# Nanobody swaps against a Halobacterial output domain-containing protein

The target was a Halobacterial output domain-containing protein from Haloarculaceae, possibly a single domain of it.

Target sequence: MDPLVEQRVGRDRSLSTAVVELVASVSNTRIETLPPLYDAVDPDLLDGAFARSGTGLIAFPYNGHIVSVSGDRTVAVYEG

Starting nanobody, numbered sequentially: EVQLVESGGGLVQAGGSLRLSCVASGITIGDHILAWYRQPPGNERDWVATIIDDRTFYADSVKGRFTVSRDNAKNTLYLQMNSLEPEDTATYYCWDQFYQIWGQGTLVTVSS

Backbone model:
């Protein structure tokens, strides 16, 4: 399954804000119309998940999409 | 127990300045997507400004006059409002996207 969009997130941005922005972009909507990120994933968990190891993957549903975040700081959004 | 509390509103003459604060409790807001909205009397709530990481975004009507910022050590979001106009009269609310919570609002009245 190919992502609708995929982005490597720089260290100057949080992974949580990148998720919200990318999903808003894919959905052609504004950030304020998205459901609260906290309902889909703990933002602190997401931002801290790969601090010690650059490996692993977290995937969760958000706003009708499947979002994955990998240890290399890649955020991908899939059709739900 | 998660709360956002706005303060700093009041009565000010046109051309004046105010600084609004929004203090968060029960959460740490440092990496959150945060915004200011305002609701003029008898009107709908309008977007004013948003802060995402180090980037700031503004409604056209306030661009160049308003500045959004945050101080993570104080868990506080700010809105500096300069060159105020009577059309800026509204109740101002802070908002957190991650939790979709609003503060109670602080009233700003700009007199001519």
């Amino acid at each position: 399954m190919d992502p609708l969009v995929e982005q490597r997130v720089g260290r100057d941005r949080s992974l949580s804000t990148a998720v919200v922005e990318l999903v808003a972009s894919v959905s052609n909507t504004r950030i304020e119309t998205l459901p609260p990120l906290y309902d889909a994933v703990d933002p602190d968990l997401l931002d801290g998940a790969f601090a010690r190891s650059g490996t692993g993957l977290i995937a969760f549903p958000y706003n009708g999409h499947i979002v994955s975040v990998s240890g290399d700081r890649t955020v991908a959004v899939y059709e739900g | 127990e998660v709360q956002l509390v706005e303060s700093g509103g009041g009565l000010v003459q046109a051309g004046g300045s105010l600084r609004l604060s929004c203090v968060a409790s029960g959460i740490t807001i440092g990496d959150h997507i945060l915004a200011w909205y305002r609701q003029p009397p008898g009107n709908e709530r309008d977007w004013v400004a948003t802060i995402i990481d180090d980037r700031t975004f503004y409604a056209d009507s306030v661009k160049g006059r308003f500045t959004v910022s945050r101080d993570n050590a104080k868990n506080t979001l700010y809105l500096q409002m300069n060159s105020l106009e009577p059309e800026d009269t509204a109740t101002y609310y802070c908002w957190d996207q991650f939790y979709q919570i609003w503060g109670q609002g602080t009233l700003v009245t700009v007199s001519s």

All structures and binding effects described here were predicted by computation, and none was measured.

## Q97D

Q97D came out as a large predicted loss for binding. In the binder's CDR3, Q97 had rested against target V20 and I31 and hydrogen-bonded to target Y62 and the P35 backbone. The variant could not be placed reliably. Aspartate is shorter and lacks the amide donor, so it probably could not maintain those bonds. The starting design remained the current lead.

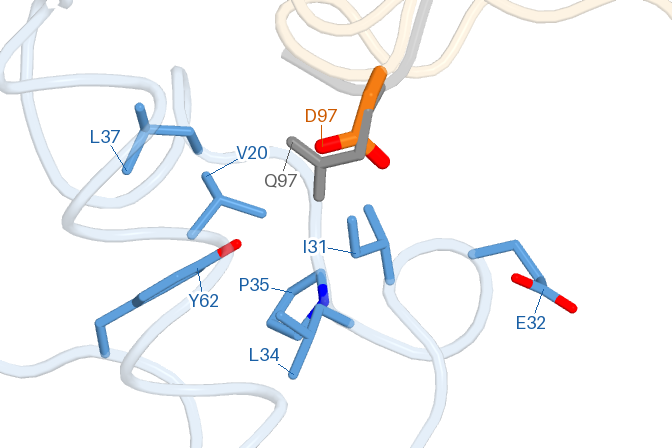
Q97D laid onto the earlier pose, with the old side chain gray, the new one orange and target residues, including V20, P35 and Y62, blue. Throughout, dashed lines are the polar contacts of just the one model drawn; a bond that most other predictions lack is treated as absent in the text.

## F98L

F98L was predicted to be strongly affinity-reducing. CDR3 residue F98 had sat among target S16, T17, V20, L37 and P43, its backbone paired with those of target L37 and Y38. With leucine, no dependable binding mode emerged. The smaller side chain may have covered too little of this patch in the otherwise unchanged binder, and the variant was dropped.

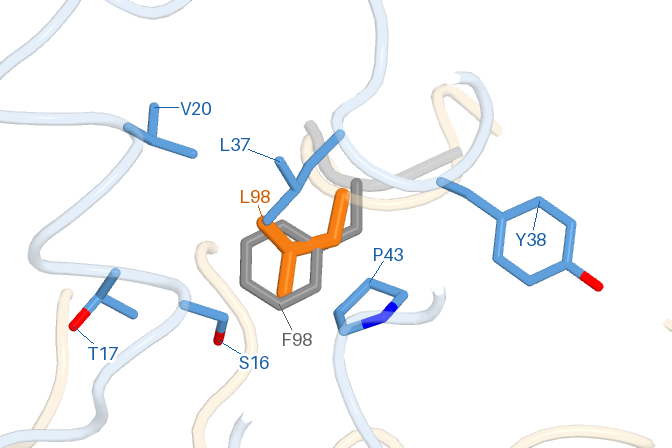
F98L with target S16, T17, V20, L37, Y38 and P43.

## Q100N

After Q100N, modelled affinity was about level with the current lead, which stayed in place. The shorter CDR3 amide kept its contact with target P36 but lost the hydrogen bond to the target L34 backbone, suggesting that this bond contributed little.

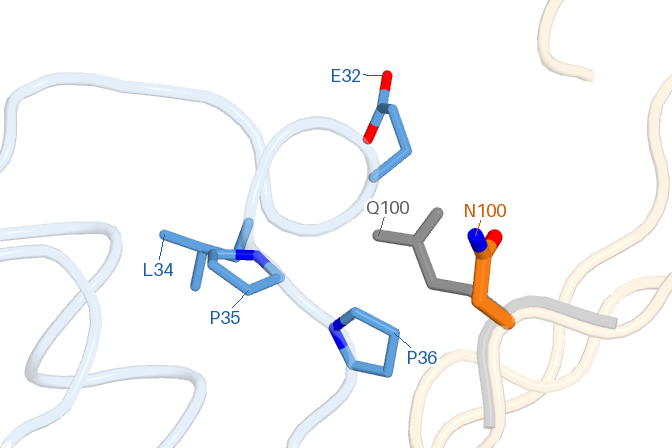
Q100N with target E32, L34, P35 and P36.

## F98L and Q100N

Together, F98L and Q100N were expected to improve binding, and this variant became the current lead. Binder L98 touched target S16 and L37 and kept the backbone pairing with Y38, while binder N100 lay against target P36. Elsewhere, the binder's framework residues Y37 and W47 gained contacts with target E32, and binder I52 reached target I31. Binder D53 lost its hydrogen bonds to target S14 and T17.

Neither swap had helped alone, so the gain belonged to the pair. The smaller side chains may jointly have let the binder settle a little differently.

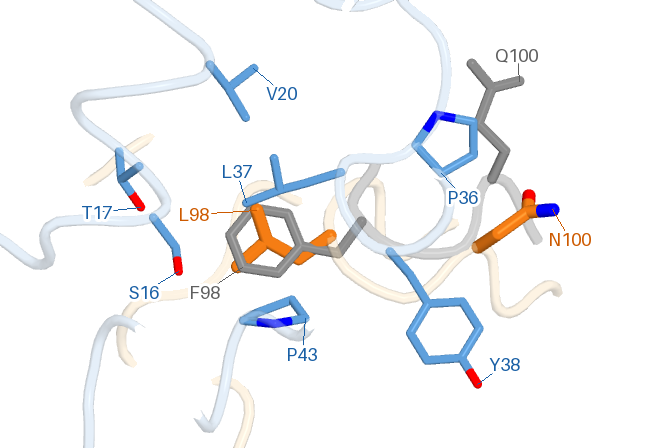
F98L and Q100N with target residues including S16, P36, L37 and Y38.

## Q97I and Y99E

With Q97I and Y99E in place, the binder fell far behind the current lead in the predictions. Binder Q97 had hydrogen-bonded to target Y62 and the P35 backbone, while binder Y99 had touched target Y38 and P43 and bonded to D44. The variant gave no trustworthy pose. Isoleucine cannot form side-chain hydrogen bonds, and glutamate may have been repelled by target D44, but their effects could not be separated.

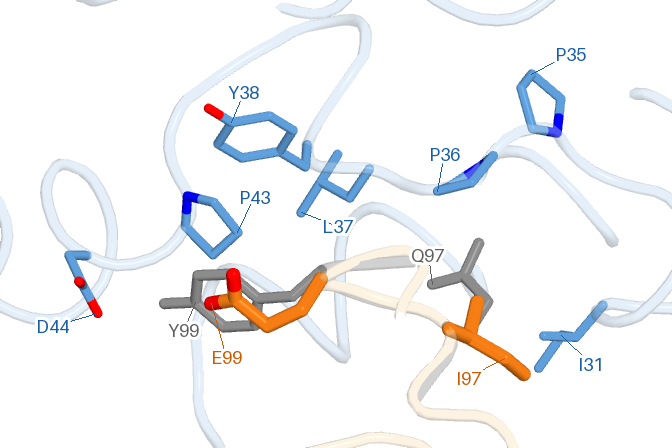
Q97I and Y99E laid onto the earlier pose, with target residues including P35, Y38, P43 and D44.

## Y99P

Y99P amounted to a large loss in computed binding. The CDR3 tyrosine's contacts with target Y38, P43 and D44 disappeared, and the binder took a different pose in which proline had no stable partner. Proline restricts the backbone and removes its NH, which may have distorted the loop.

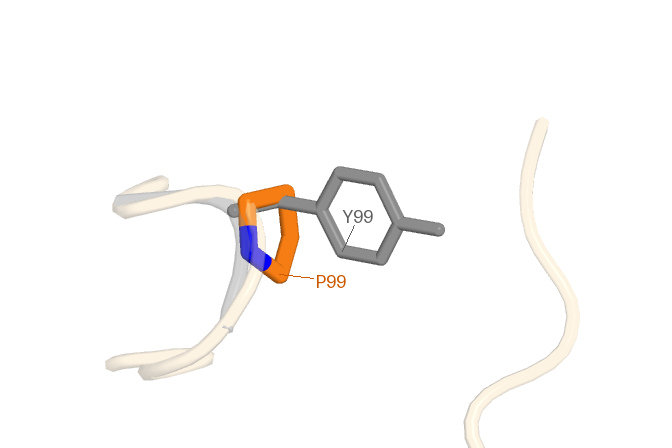
Y99P with the old binder laid onto the new pose and no target residue near enough to draw.

## L98V

The prediction for L98V was sharply reduced affinity. Binder L98 had nestled against target S16 and L37 while pairing with the Y38 backbone, but the valine variant found no reliable placement. Valine is shorter and branches next to the backbone, so it may have both missed the patch and disturbed the pairing.

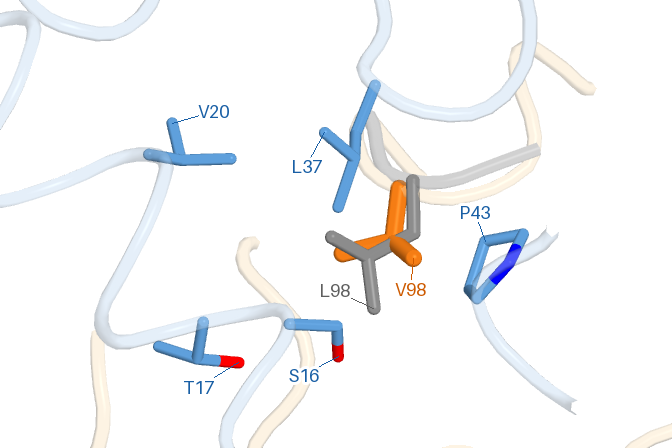
L98V with target S16, T17, V20, L37 and P43.

## D53M

After D53M, predicted affinity dropped far below that of the current lead. In CDR2, D53 had formed a salt bridge with target R13, despite lying near the like charge of target E21. Methionine kept only a packing contact with R13. The lost charge pair probably outweighed both the relief from repulsion and the new hydrogen bonds between binder D31 and target S14.

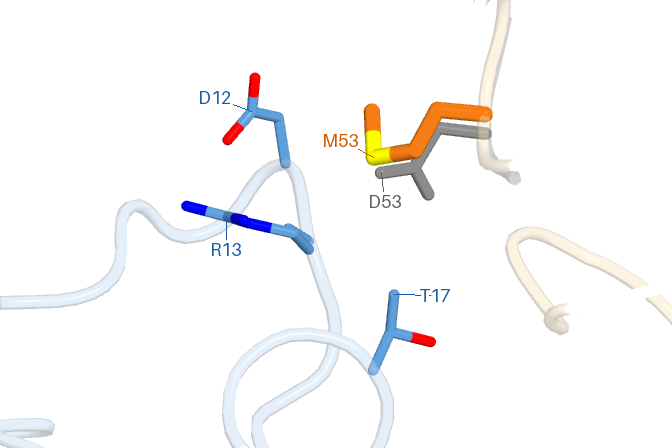
D53M with target D12, R13 and T17.

## T28K

T28K was expected to strengthen binding and was carried into the current lead. Neither threonine nor lysine made a lasting target contact from this CDR1 position, so direct contacts did not explain the gain. Elsewhere, the binder's D31 backbone bonded to target S14, and the backbone bond with target L37 passed from binder Q97 to L98. Binder D53 added packing against target R13, while binder Y37 lost its bond to target E32.

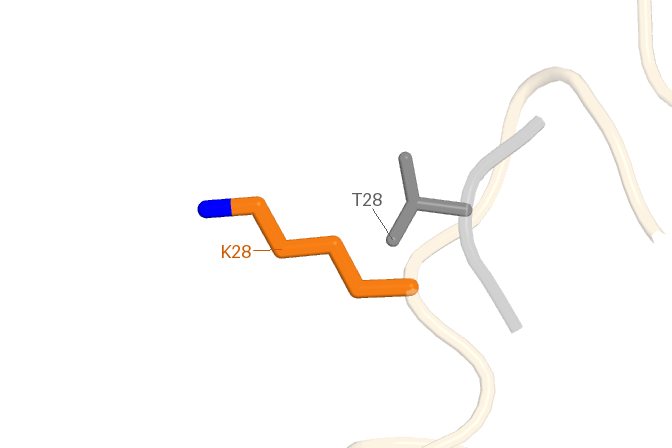
T28K, with no target residue near enough to draw.

## L98F

With L98F in place, the binder was predicted to underperform the current lead. The restored phenylalanine kept leucine's contacts and added target V20. However, binder W47 lost target E32, binder I52 lost target I31, and binder D31 came near the like charge of target D47. Binder D53 also regained its original hydrogen bonds, suggesting that the ring pushed the interface back toward its starting arrangement.

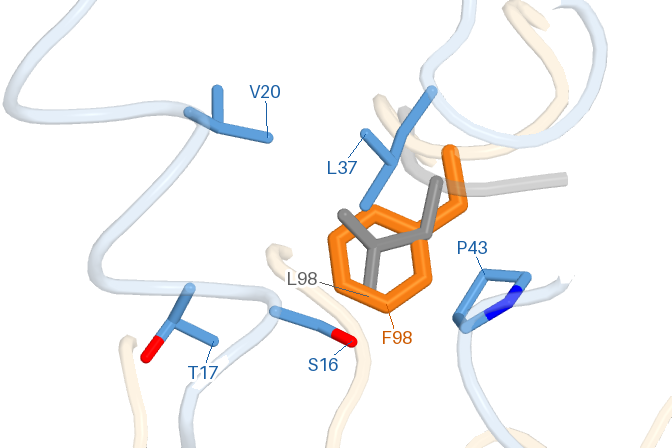
L98F with target S16, T17, V20, L37 and P43.

## Y99L

Y99L was a predicted gain for binding and joined the current lead. The binder's tyrosine had touched target Y38, P43 and D44 and hydrogen-bonded to D42 and D44, whereas leucine touched only P43. The contacts alone did not account for the improvement. One possibility is that the tyrosine's hydrogen bonds barely repaid the cost of displacing water from those acidic groups.

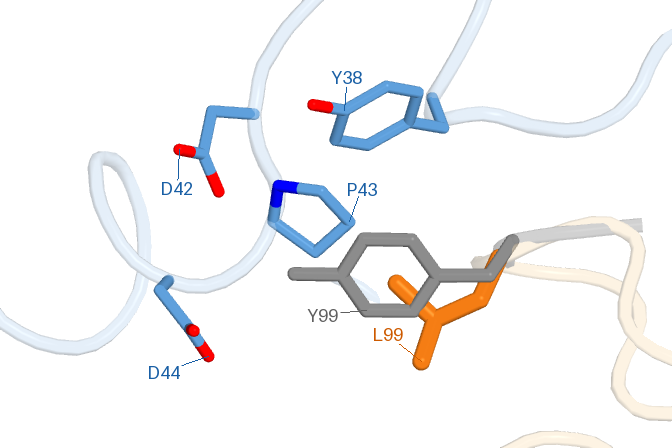
Y99L with target Y38, D42, P43 and D44.

## D31N and L99Q

The pairing of D31N and L99Q was computed to be affinity-reducing. In CDR1, D31 had leaned on target S14 and bonded to it through its backbone, whereas the N31 backbone bonded to target T17. Binder Q99 still touched target P43, but binder L98 lost its backbone bond with target L37, and binder W47 and W95 lost target R30 and E32, respectively. Either swap, or both, could have been responsible.

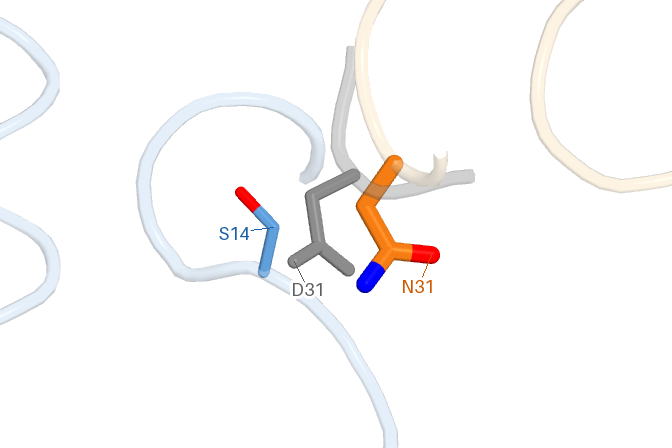
D31N with target S14.

## D31E

After D31E, predicted affinity was roughly unchanged, and the current lead kept D31. Binder E31 gave up the packing against target S14 but retained its backbone hydrogen bond to that residue. Because this bond did not use the binder's side chain, a longer acid was plausibly easy to accommodate.

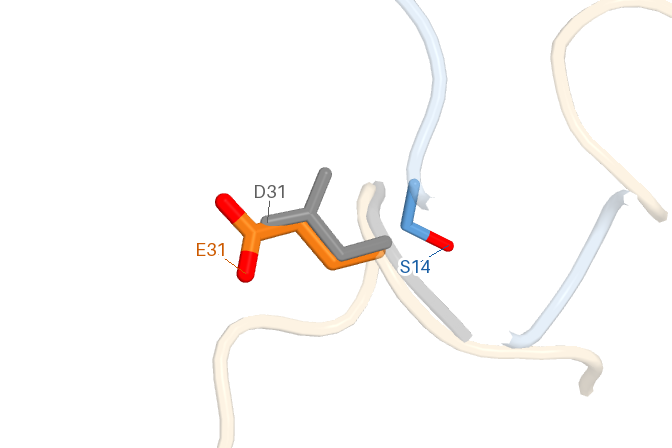
D31E with target S14.

## N100L

N100L was expected to weaken binding greatly. Binder N100 had rested on target P36, while leucine met target L45 in a different pose. Both glutamine and asparagine had supported the P36 contact, so this CDR3 position may need a polar side chain to preserve the arrangement.

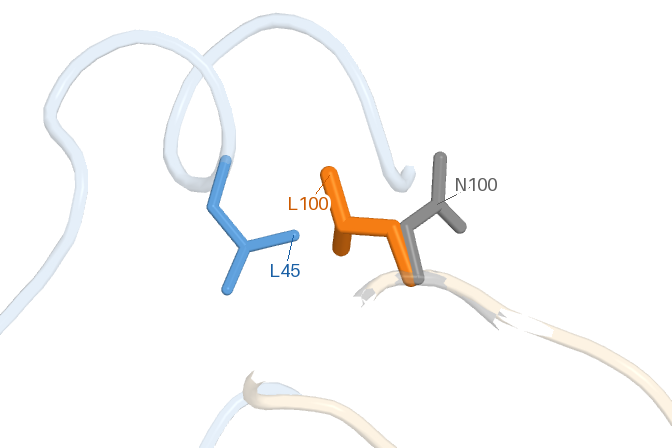
N100L with target L45, the old binder laid onto the new pose.

## I33L

With I33L in place, modelled binding fell far short of the current lead. In CDR1, I33 had fitted against target T17, V20 and I31. With leucine the pose shifted, bringing this residue to target F60, and binder I52 lost target T17 and E21. The two side chains differ only in branching, which pointed to a requirement for shape as well as hydrophobicity.

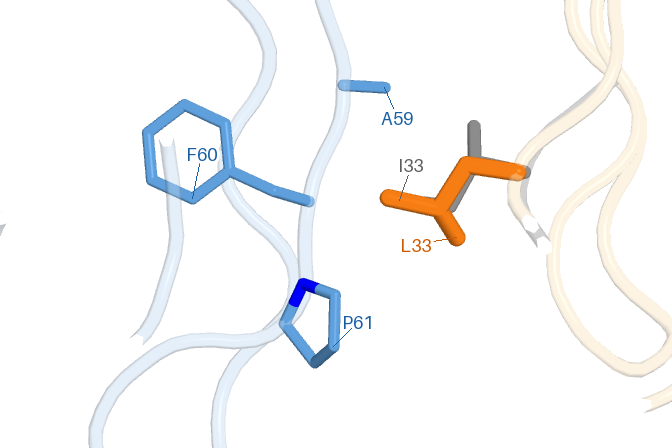
I33L with target A59, F60 and P61, the old binder laid onto the new pose.

## L99K

L99K made little difference to predicted binding and was not carried forward. The binder's lysine exchanged leucine's contact with target P43 for a salt bridge with target D44. Meanwhile, binder W95 lost target E32, and binder L98 lost its backbone bond with target L37. These losses may have offset the new charge pair.

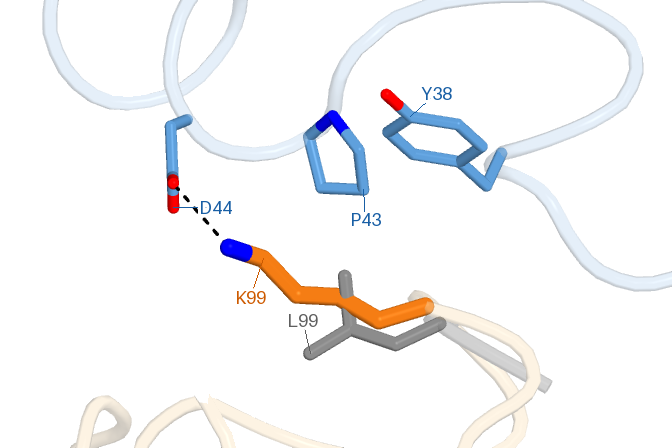
L99K with target Y38, P43 and D44.

## D53S and L99Y

D53S with L99Y was predicted to lower affinity. Binder S53 lost the salt bridge to target R13 and only grazed target E21. Binder Y99 lay against target P43 and hydrogen-bonded to D44, and binder D31 rearranged its bonds around target S14 and T17. Earlier variants made both swaps plausible causes, but this one isolated neither.

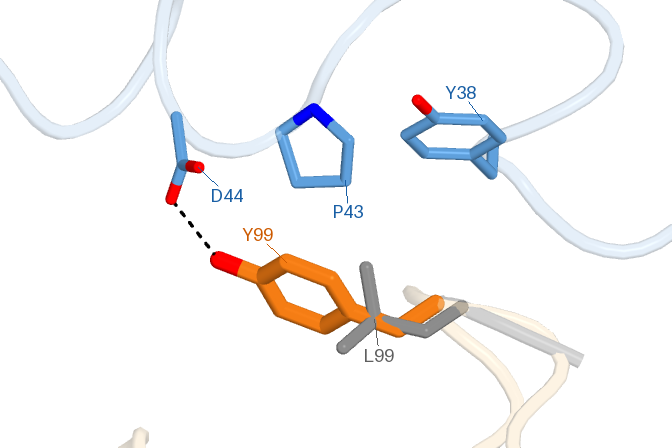
L99Y with target Y38, P43 and D44.

## I33F

After I33F, computed affinity was far below that of the current lead. Binder residue 33 left target T17, V20 and I31 and, in a different pose, met target F60 and P61. The ring was probably a poor fit for a site that had also failed to accommodate leucine.

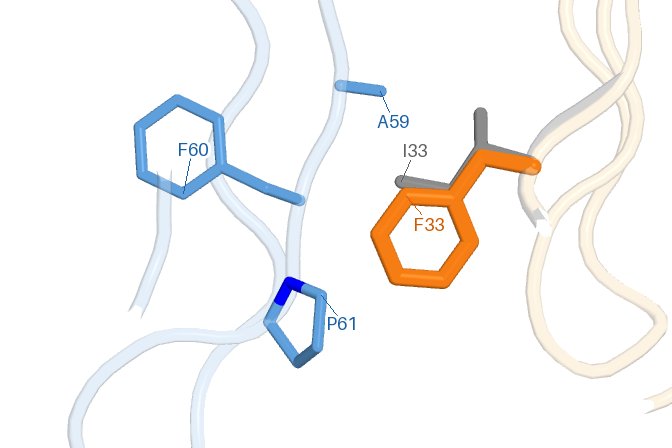
I33F with target A59, F60 and P61, the old binder laid onto the new pose.

## T28K, F98L, Y99L and Q100N combined

The best design overall carried T28K, F98L, Y99L and Q100N. It was predicted to bind far better than the starting nanobody, and its interface was modelled with confidence.

Final sequence: EVQLVESGGGLVQAGGSLRLSCVASGIKIGDHILAWYRQPPGNERDWVATIIDDRTFYADSVKGRFTVSRDNAKNTLYLQMNSLEPEDTATYYCWDQLLNIWGQGTLVTVSS

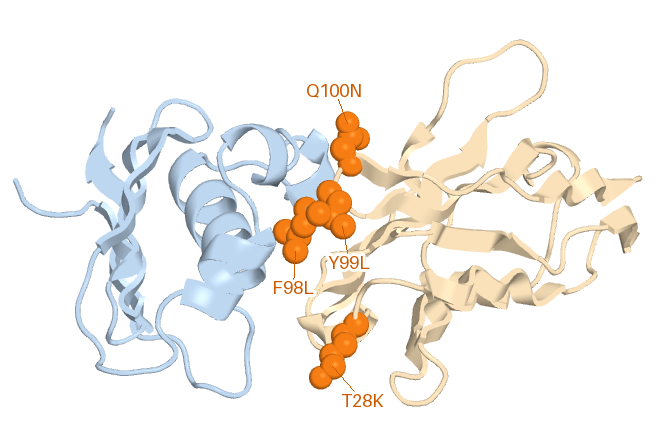
The whole final complex, with the target pale blue, the binder pale orange and the side chains that differ from the start as orange spheres.

## What the predictions favored

The predictions favored a close fit to the target surface around T17, V20, I31 and L37. Binder position 33 did best with isoleucine, and position 97 with a glutamine able to bond to target Y62 and the P35 backbone. Binder position 98 paired with the backbone of target L37 and Y38 and preferred leucine to phenylalanine, but only alongside binder N100, which rested on target P36.

Around this core, the predictions favored aspartate at binder position 53, facing target R13. Binder position 99 did well with either leucine against target P43 or lysine paired with target D44, and binder position 31 accepted either acid. Lysine at binder position 28 helped without a steady contact. Binder W47, I52 and W95 supplied further packing, and binder R55 formed a salt bridge with target E21, though none of these was varied.

The single swaps to avoid were leucine or phenylalanine at binder position 33, methionine at 53, aspartate at 97, valine at 98, proline at 99 and leucine at 100. Extra contacts at one residue did not reliably improve predicted binding, and neighboring CDR3 swaps had to be judged together.